The target is the lysozyme inhibitor LprI N-terminal domain-containing protein from Methylobacterium, possibly just one domain of it: MKGAYPFALAGVAWIAIGTWAEARRASLQEDNPALRAGIEADLASRYCPGLRIDPERFRSFGQAHGLSHEDFFMKRRSAGLKQSIAATTQRLRQTPGSACDRLWADYGTAGHAAQLLKRM

The starting binder is a 120-residue nanobody (VHH): QVQLQESGGGLVQAGGSLRLSCAASGSTFGTIFEGWYRQAPGKQRELLASIVADVFTRYADSVKDRFTISRDNAKNTVYLQINSLKPEDTAVYYCNSEVFGASGDINEYWGQGTQVTVSS

The predicted pose of the binder on its target:
Amino acid sequence: MKGAYPFALAGVAWIAIGTWAEARRASLQEDNPALRAGIEADLASRYCPGLRIDPERFRSFGQAHGLSHEDFFMKRRSAGLKQSIAATTQRLRQTPGSACDRLWADYGTAGHAAQLLKRM
Amino acid sequence: QVQLQESGGGLVQAGGSLRLSCAASGSTFGTIFEGWYRQAPGKQRELLASIVADVFTRYADSVKDRFTISRDNAKNTVYLQINSLKPEDTAVYYCNSEVFGASGDINEYWGQGTQVTVSS
């Protein structure tokens, strides 16, 4: 059992400084990493012709990763997630063909990140 | 900017049904969350239903089993089917969306509302 290490506060400067950096990093990355996949698949279903959410796969993915409907509210999103989604949105706006190909490669039936999309 | 326009409200007898529509126009690219609220006189605005990725829907307990939210991406329109209406459903109904802007900011938009009046 390693219950003593963080509260010892010995070397407070070291532990406190590292702890503050880790806490700030965690605060900036507090979103579930799978949440980006869900949002990007939804964007593809909205803006990529012929791409749609696969309902059963999406629900299974959300359950497997602990995603709930409430996680998709913008208030809970980290700055890093918001920046990633903004970049994806801009690619969809400016170069939709390549952006949609990338989203299909990431989230299609053979998607390396997840399989959340189907072709219609 | 985004403009949201609700329609489909009106006067209906108890037990009846209405289909509310929320048509979005303007800079709608980047929409990620859509919901329906209502506000009766003298009461706080309440969230009734929300939809994410066509597959994640949530409903307030007071309206589940009677209300259904859906989205038509091609028309930039969100619907609320409201069935088995009761006099206590009388309220102004509002739609709401959250939209990613070009700089990564998130903007929230509201329609002006549509009145639903249920007579006994």
């Amino acid at each position: 059992m390693k219950g003593a290490y963080p509260f010892a506060l010995a070397g407070v400067a070291w532990i406190a400084i590292g702890t503050w950096a880790e806490a700030r990093r965690a605060s900036l990355q507090e979103d579930n990493p799978a949440l980006r996949a869900g949002i990007e698949a939804d964007l593809a279903s909205r803006y990529c012709p012929g791409l749609r959410i696969d309902p059963e796969r999406f629900r299974s993915f959300g359950q497997a990763h602990g995603l709930s409907h409430e996680d998709f509210f913008m208030k809970r999103r980290s700055a890093g997630l918001k920046q990633s989604i903004a970049a994806t949105t801009q690619r969809l706006r400016q170069t939709p063909g390549s952006a949609c190909d990338r989203l299909w490669a990431d989230y299609g039936t053979a998607g390396h990140a997840a399989q959340l999309l189907k072709r219609m | 900017q985004v403009q949201l326009q609700e329609s489909g409200g009106g006067l209906v007898q108890a037990g009846g049904s209405l289909r509310l529509s929320c048509a979005a126009s303007g800079s709608t690219f980047g929409t990620i969350f859509e919901g329906w609220y209502r506000q009766a006189p003298g009461k706080q605005r309440e969230l009734l239903a929300s939809i994410v990725a066509d597959v994640f829907t949530r409903y307030a307990d007071s309206v589940k089993d009677r209300f259904t939210i859906s989205r038509d991406n091609a028309k930039n329109t969100v619907y609320l089917q409201i069935n088995s209406l009761k006099p206590e459903d009388t309220a102004v109904y509002y739609c709401n969306s959250e939209v990613f802007g070009a700089s990564g900011d998130i903007n929230e938009y509201w329609g002006q509302g549509t009145q639903v009046t249920v007579s006994s």

The site is mostly helical, and numbering runs sequentially along each chain rather than by an antibody scheme. At the start, CDR1 lies against target Arg46 and Tyr47, CDR2 covers target Ile53, Phe58, His69 and Phe72, and CDR3 reaches target Met74, Lys82 and Ile85. Binder Glu34 and Arg71 form salt bridges with target Arg46 and Asp42, respectively.

All structures and outcomes here are computed predictions, untested by experiment. Each mutant is made from, and compared with, the parent sequence, meaning the best design so far.

## Mutant 1: F29H+F56Y

Binder Phe29 rests against target Tyr47, Thr89, Leu92 and Arg93, and binder Phe56 against target Phe58, His69 and Phe72. With both rings made more polar, the mutant is predicted to bind far worse. It has no reliable pose, so neither mutation can be singled out.

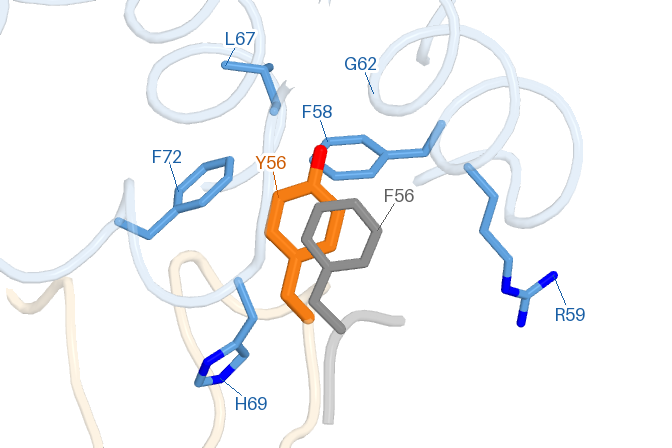
F56Y laid onto the parent pose near target Phe58, His69 and Phe72, with the old side chain gray, the new one orange and target residues blue. Dashes in these pictures mark polar contacts in a single prediction; some don't hold up in repeat predictions, and the text doesn't count them.

## Mutant 2: F33L

Phe33 in CDR1 touches target His69 and Phe73. Leucine scores about level with the parent sequence and is not kept. It retains only the Phe73 contact, suggesting that a smaller hydrophobic side chain suffices in this pose.

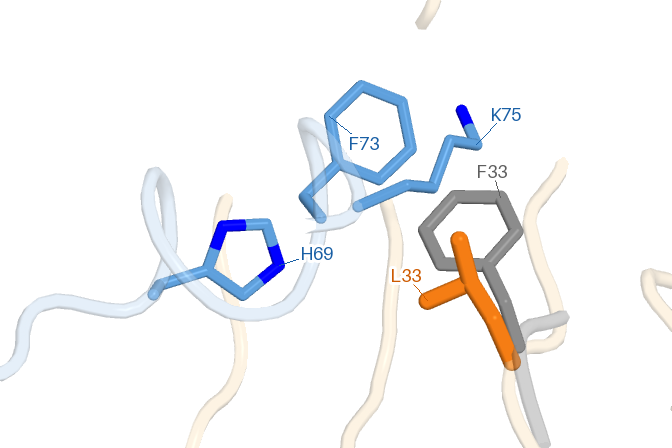
F33L beside target His69, Phe73 and Lys75.

## Mutant 3: F29S+F33Y+F56W

Binder Phe29 sits on the target's Tyr47 patch, while binder Phe33 and Phe56 both meet target His69. The modelled interaction gets weaker, and the placement becomes uncertain. Lost packing at 29 or crowding by the larger rings could be responsible.

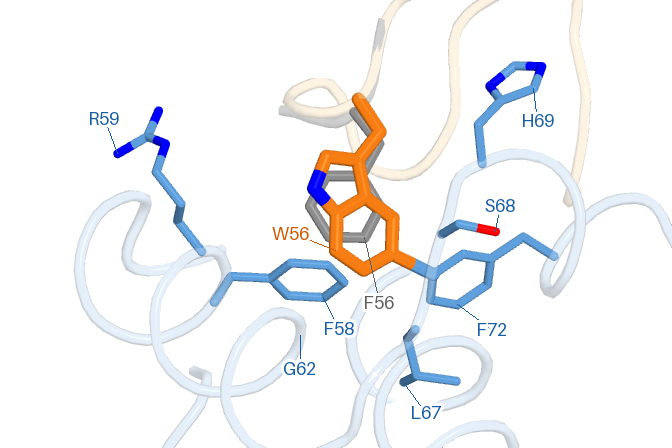
F56W among target Phe58, Leu67, His69 and Phe72.

## Mutant 4: S50Y

Ser50 in CDR2 hydrogen-bonds to target His69. Tyrosine comes out behind in the prediction. It trades that bond for contact with target Glu70, while binder Val52 shifts from target Phe72 to Phe73 and binder Val55 leaves target Phe58. The large ring probably disturbs how CDR2 sits.

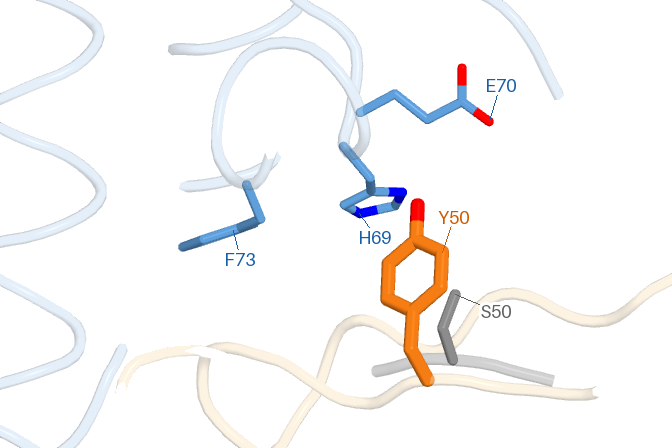
S50Y with target His69, Glu70 and Phe73.

## Mutant 5: T28I+V55F

Binder Thr28 makes a backbone hydrogen bond to target Tyr47, and binder Val55 nestles against target Ile53, Pro55 and Phe58. The pair scores far below the parent sequence, with no dependable pose. Phenylalanine may be too large for the valine's niche, though its effect is not isolated.

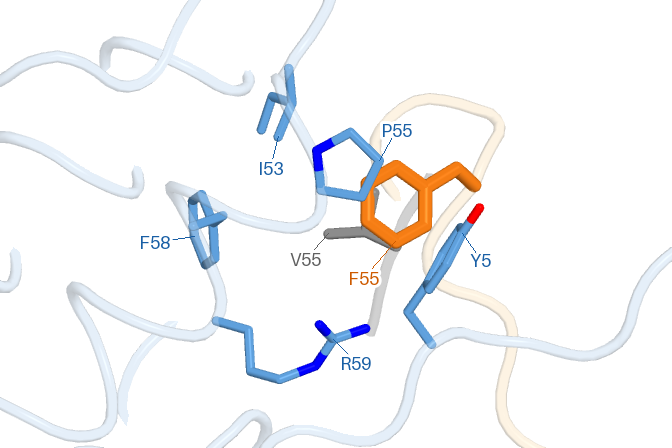
V55F near target Ile53, Pro55 and Phe58.

## Mutant 6: S50I

Isoleucine removes the hydroxyl of binder Ser50, a hydrogen-bond partner of target His69. This mutant is predicted to bind more weakly and cannot be placed with confidence. Taken with S50Y, it suggests that the position prefers something small or polar.

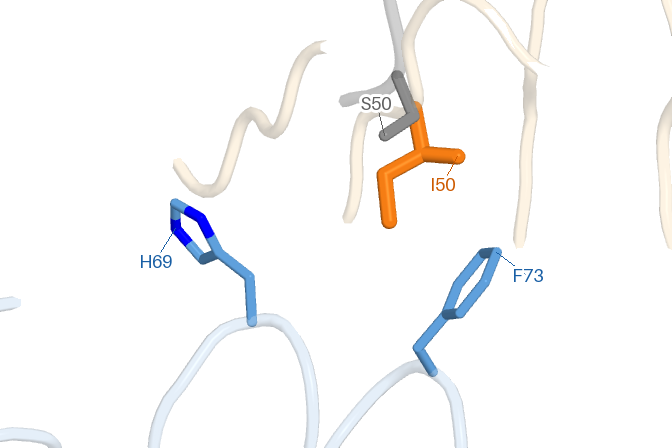
S50I beside target His69 and Phe73.

## Mutant 7: F29M

The ring of binder Phe29 spans target Tyr47, Thr89, Leu92 and Arg93. Methionine leaves the prediction essentially unchanged, and the parent sequence stays. It keeps all those neighbors except Thr89 and adds a backbone hydrogen bond to Arg93, so a flexible hydrophobic chain apparently can stand in for the ring.

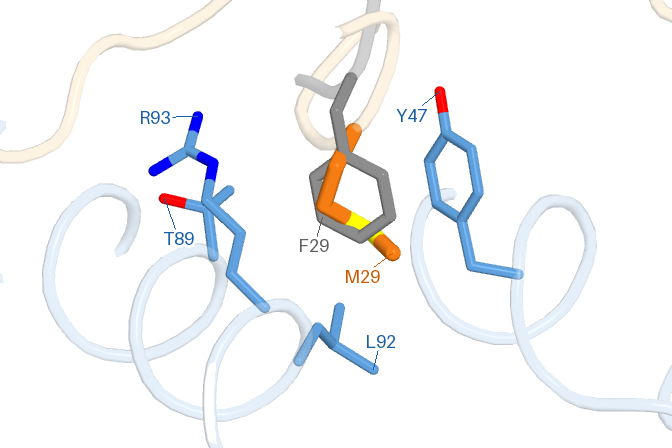
F29M against target Tyr47, Thr89, Leu92 and Arg93.

## Mutant 8: F29H+F33R+E34K

In CDR1, Phe29 contacts target Tyr47, Phe33 contacts target His69 and Phe73, and Glu34 pairs with target Arg46. The mutant is predicted to bind worse, and no trustworthy pose emerges. Added positive charge near Arg46 and lost hydrophobic packing are both plausible causes.

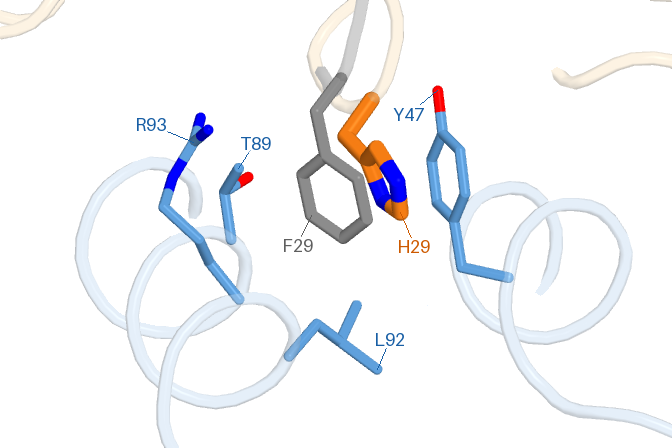
F29H overlaid on the parent pose, with target Tyr47, Thr89, Leu92 and Arg93.

## Mutant 9: F56G+F100Y

Binder Phe56 lies among target Phe58, His69 and Phe72, and binder Phe100 meets target Met74, Lys82 and Ile85. The modelled interaction gets much weaker, leaving no reliable pose. Glycine removes a whole ring from an aromatic cluster, a likely cost, although the hydroxyl at 100 may contribute.

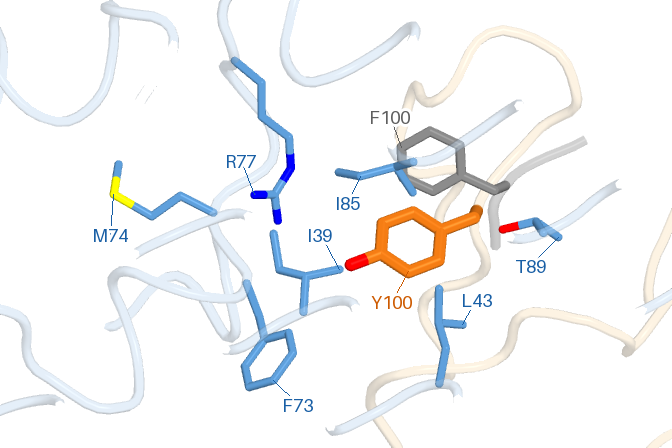
F100Y near target Phe73, Met74 and Ile85.

## Mutant 10: T28R+T31V+I51V

Binder Thr28 and Thr31 make backbone hydrogen bonds to target Tyr47, Thr31 also bonds to target Arg46, and binder Ile51 grazes target His69. The combination scores below the parent sequence. The Tyr47 bonds survive and Val51 stays marginal, but Val31 loses the bond to Arg46 and Arg28 brings a like charge near it. Poorer complementarity with that target arginine is the likely reason.

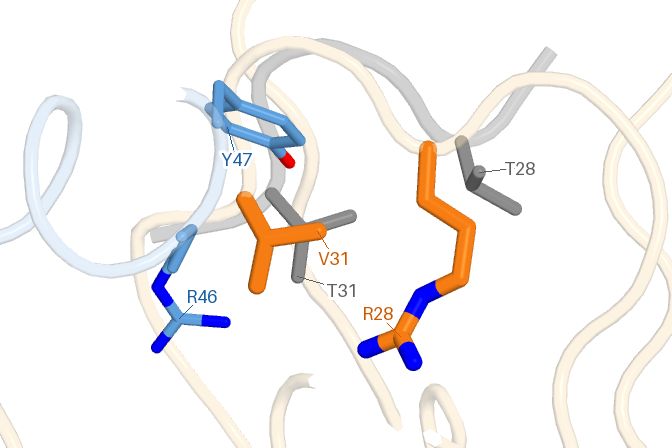
T31V and T28R beside target Arg46 and Tyr47.

## Mutant 11: V52F+F56Y+F100V

Binder Val52 and Phe56 share target His69 and Phe72, while binder Phe100 lies on target Met74, Lys82 and Ile85. This mutant is predicted to bind better and becomes the parent sequence.

Phe52 reaches across target Gly38, Ile39, Asp42, Phe58 and Phe72, and Tyr56 keeps the old ring's partners. Val100 moves to target Ala86 and Thr89, with a backbone hydrogen bond to Arg93. Fuller packing at 52 is a plausible explanation, but no mutation is isolated. F56Y also appears in mutant 1, so its company evidently matters.

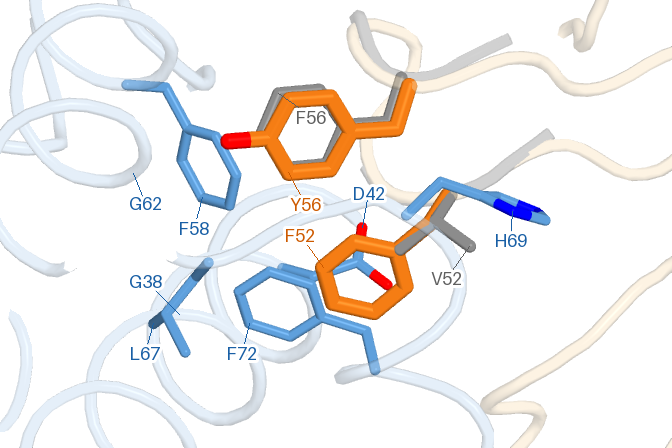
F56Y and V52F with target Gly38, Asp42, Phe58, His69 and Phe72.

## Mutant 12: V55Y+E98Y

Binder Val55 now touches target Pro55, Phe58 and Arg59, and binder Glu98 lies against target Lys75. The mutant comes out behind in the prediction. Tyr55 contacts target Ile53 and Pro55, while Tyr98 only brushes target Phe73. Binder Arg71 loses its salt bridge to target Asp42, and binder Tyr56 leaves target Phe72, suggesting that the added bulk displaces useful contacts.

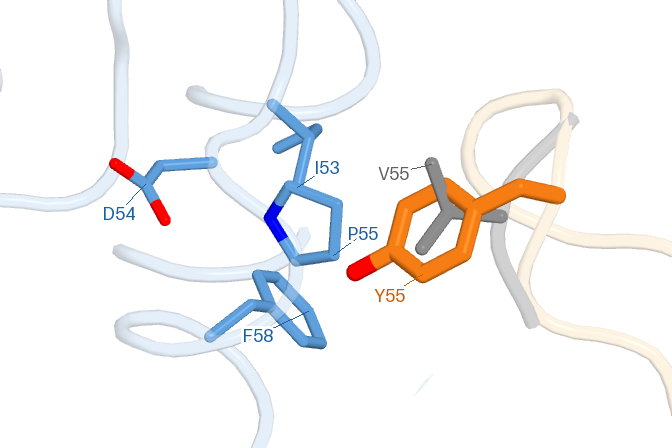
V55Y, with the parent binder laid onto the new pose, near target Ile53, Pro55 and Phe58.

## Mutant 13: F29S+F52V+Y56F

Serine replaces binder Phe29 on target Tyr47, Leu92 and Arg93, while binder Phe52 and Tyr56, both against target Phe58 and Phe72, revert to their starting residues. The mutant is predicted to bind far more weakly, and its pose is uncertain. Stripping rings from both CDR1 and CDR2 probably removes too much packing.

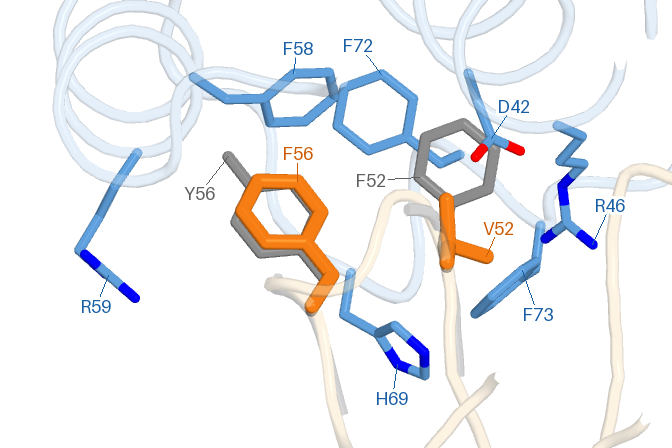
Y56F and F52V near target Asp42, Phe58, His69 and Phe72.

## Mutant 14: T28I+S50F+A53G

Binder Thr28 has a backbone bond to target Tyr47, binder Ser50 touches target Phe73, and binder Ala53 fits against target Asp42, Ile53 and Phe58. The mutant scores far below the parent sequence and lacks a dependable pose. Bulk at 50 is again a suspect, and glycine may both sacrifice packing and loosen CDR2.

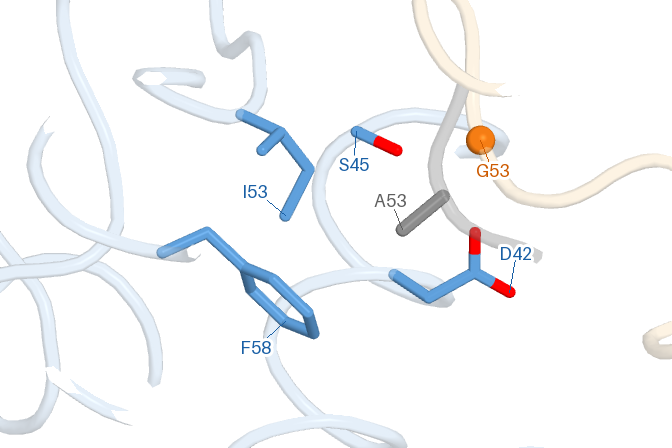
A53G beside target Asp42, Ile53 and Phe58.

## Mutant 15: E98N

Glu98 in CDR3 rests against target Lys75. With asparagine, the binder is predicted to bind more tightly, and the mutation is carried forward. Asn98 itself hardly reaches Lys75. Elsewhere, binder Asp105 gains a salt bridge to target Lys82, and binder Ile32 and Val55 gain backbone hydrogen bonds to target Arg46 and Arg59, respectively. Some contacts are lost, including binder Phe29's bond to target Arg93, but the shorter, neutral side chain seems to help indirectly by letting the loops settle.

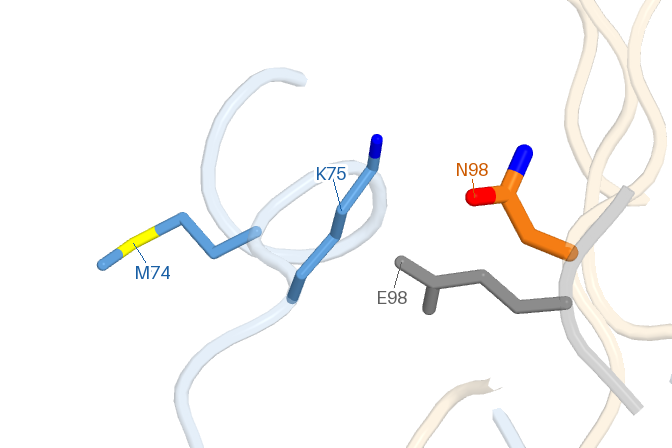
E98N with target Met74 and Lys75.

## Mutant 16: G104Y

Gly104 in CDR3 only skims target Lys82 and Ala86. With tyrosine, the modelled interaction gets much weaker. The ring finds target Gln83 and Ala86, but the backbone bonds just gained by binder Ile32 and Val55 disappear. Glycine's small size or flexibility may permit a fit that the extra local contact cannot replace.

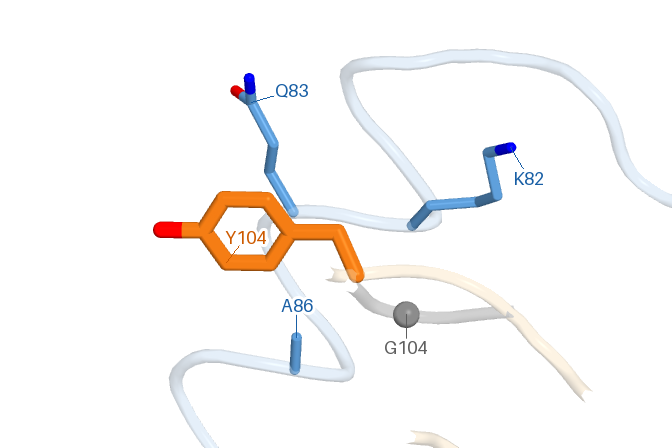
G104Y near target Lys82, Gln83 and Ala86.

## Mutant 17: E34T+I106L

Binder Glu34 forms the salt bridge with target Arg46, and binder Ile106 touches target Lys75. The pair comes out ahead in the prediction and becomes the parent sequence.

The pose shifts, with Leu106 meeting target Leu81 and Thr34 only grazing target His69. Binder Phe33 gains contact with target Ser68 and a backbone hydrogen bond to His69. Backbone bonding to target Tyr47 passes from binder Thr28 and Gly30 to Phe29. The new seating probably outweighs the lost salt bridge, though either mutation could drive it.

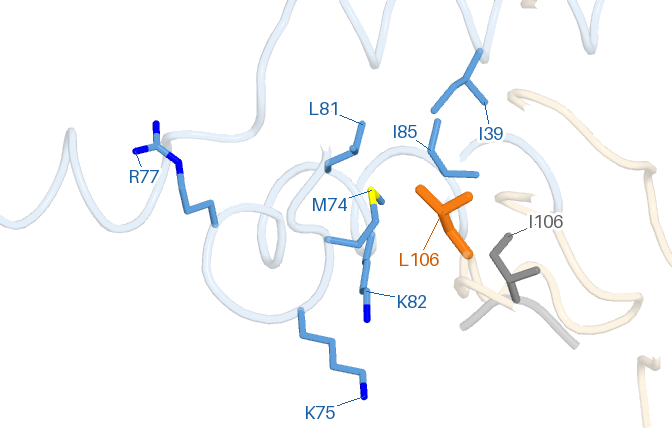
I106L among target Met74, Lys75, Leu81 and Ile85.

## Mutant 18: L106G

Leu106 in CDR3 leans on target Leu81. The glycine mutant is predicted to bind far worse and has no reliable placement. The leucine likely serves as a hydrophobic anchor, and glycine may also leave the loop too mobile.

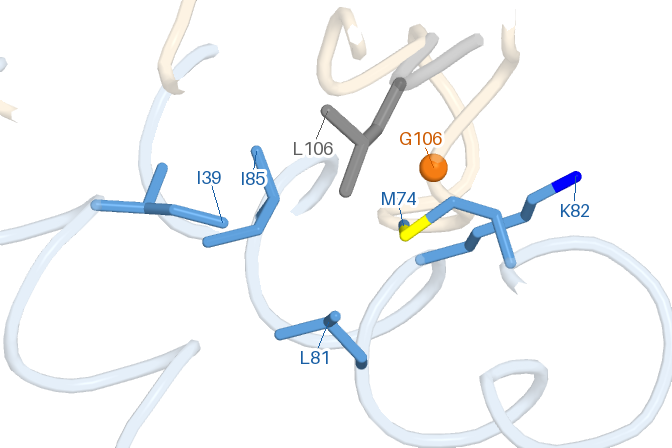
L106G laid onto the parent pose, near target Met74, Leu81 and Ile85.

## Mutant 19: F29Y+G35L

Binder Phe29 contacts target Leu43, Tyr47, Thr89 and Arg93, and binder Gly35 makes a backbone hydrogen bond to target His69. The mutant scores about the same as the parent sequence and is not kept. Tyr29 hydrogen-bonds to target Arg93 and makes backbone bonds to Arg46 and Tyr47. Leu35 presses against target His69, which loses its hydrogen bonds with binder positions 33, 35 and 37. Gains and losses may cancel.

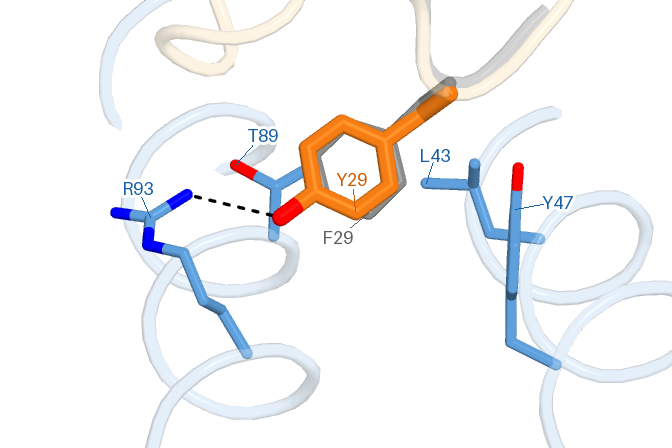
F29Y with target Leu43, Tyr47, Thr89 and Arg93.

## The resulting design

The best design is mutant 17, which carries E34T+V52F+F56Y+E98N+F100V+I106L and is predicted to bind far better than the start, with a confidently modelled interface: QVQLQESGGGLVQAGGSLRLSCAASGSTFGTIFTGWYRQAPGKQRELLASIFADVYTRYADSVKDRFTISRDNAKNTVYLQINSLKPEDTAVYYCNSNVVGASGDLNEYWGQGTQVTVSS

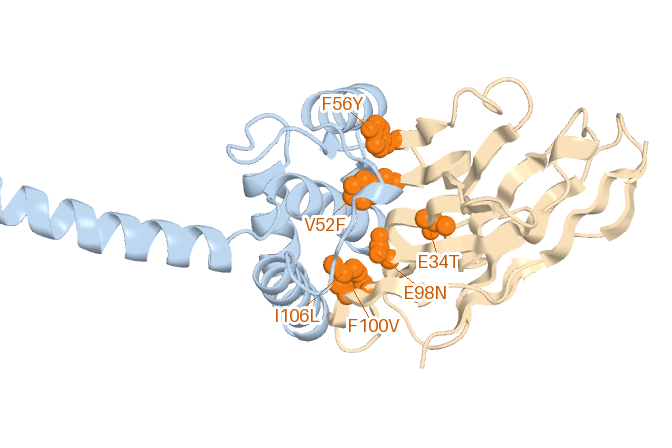
The whole final complex, with the target pale blue, the binder pale orange and side chains that differ from the start as orange spheres.

## What this target wants

The predictions favor a CDR2 that surrounds target Phe58, with aromatic residues at binder positions 52 and 56 and compact hydrophobic ones at 53 and 55. In the final pose, binder Tyr56 also hydrogen-bonds to the backbone of target Gly62 and Leu67. Target His69 is held by hydrogen bonds from binder Phe33, Gly35, Tyr37 and Asn96, largely through backbone atoms, and binder Arg71 pairs with target Asp42.

They also favor a large, mostly hydrophobic residue at binder position 29 against target Tyr47, and leucine at 106 against target Leu81. Asparagine is preferred to glutamate at 98, while the binder's Thr34 and Val100 are supported only as parts of combinations.

The clearest things to avoid in the binder are bulk at Ser50 or Gly104 and removal of the side chain at 106. Aromatics at 55, serine or histidine at 29, and added positive charge near target Arg46 also look unfavorable, though each is seen only alongside other mutations.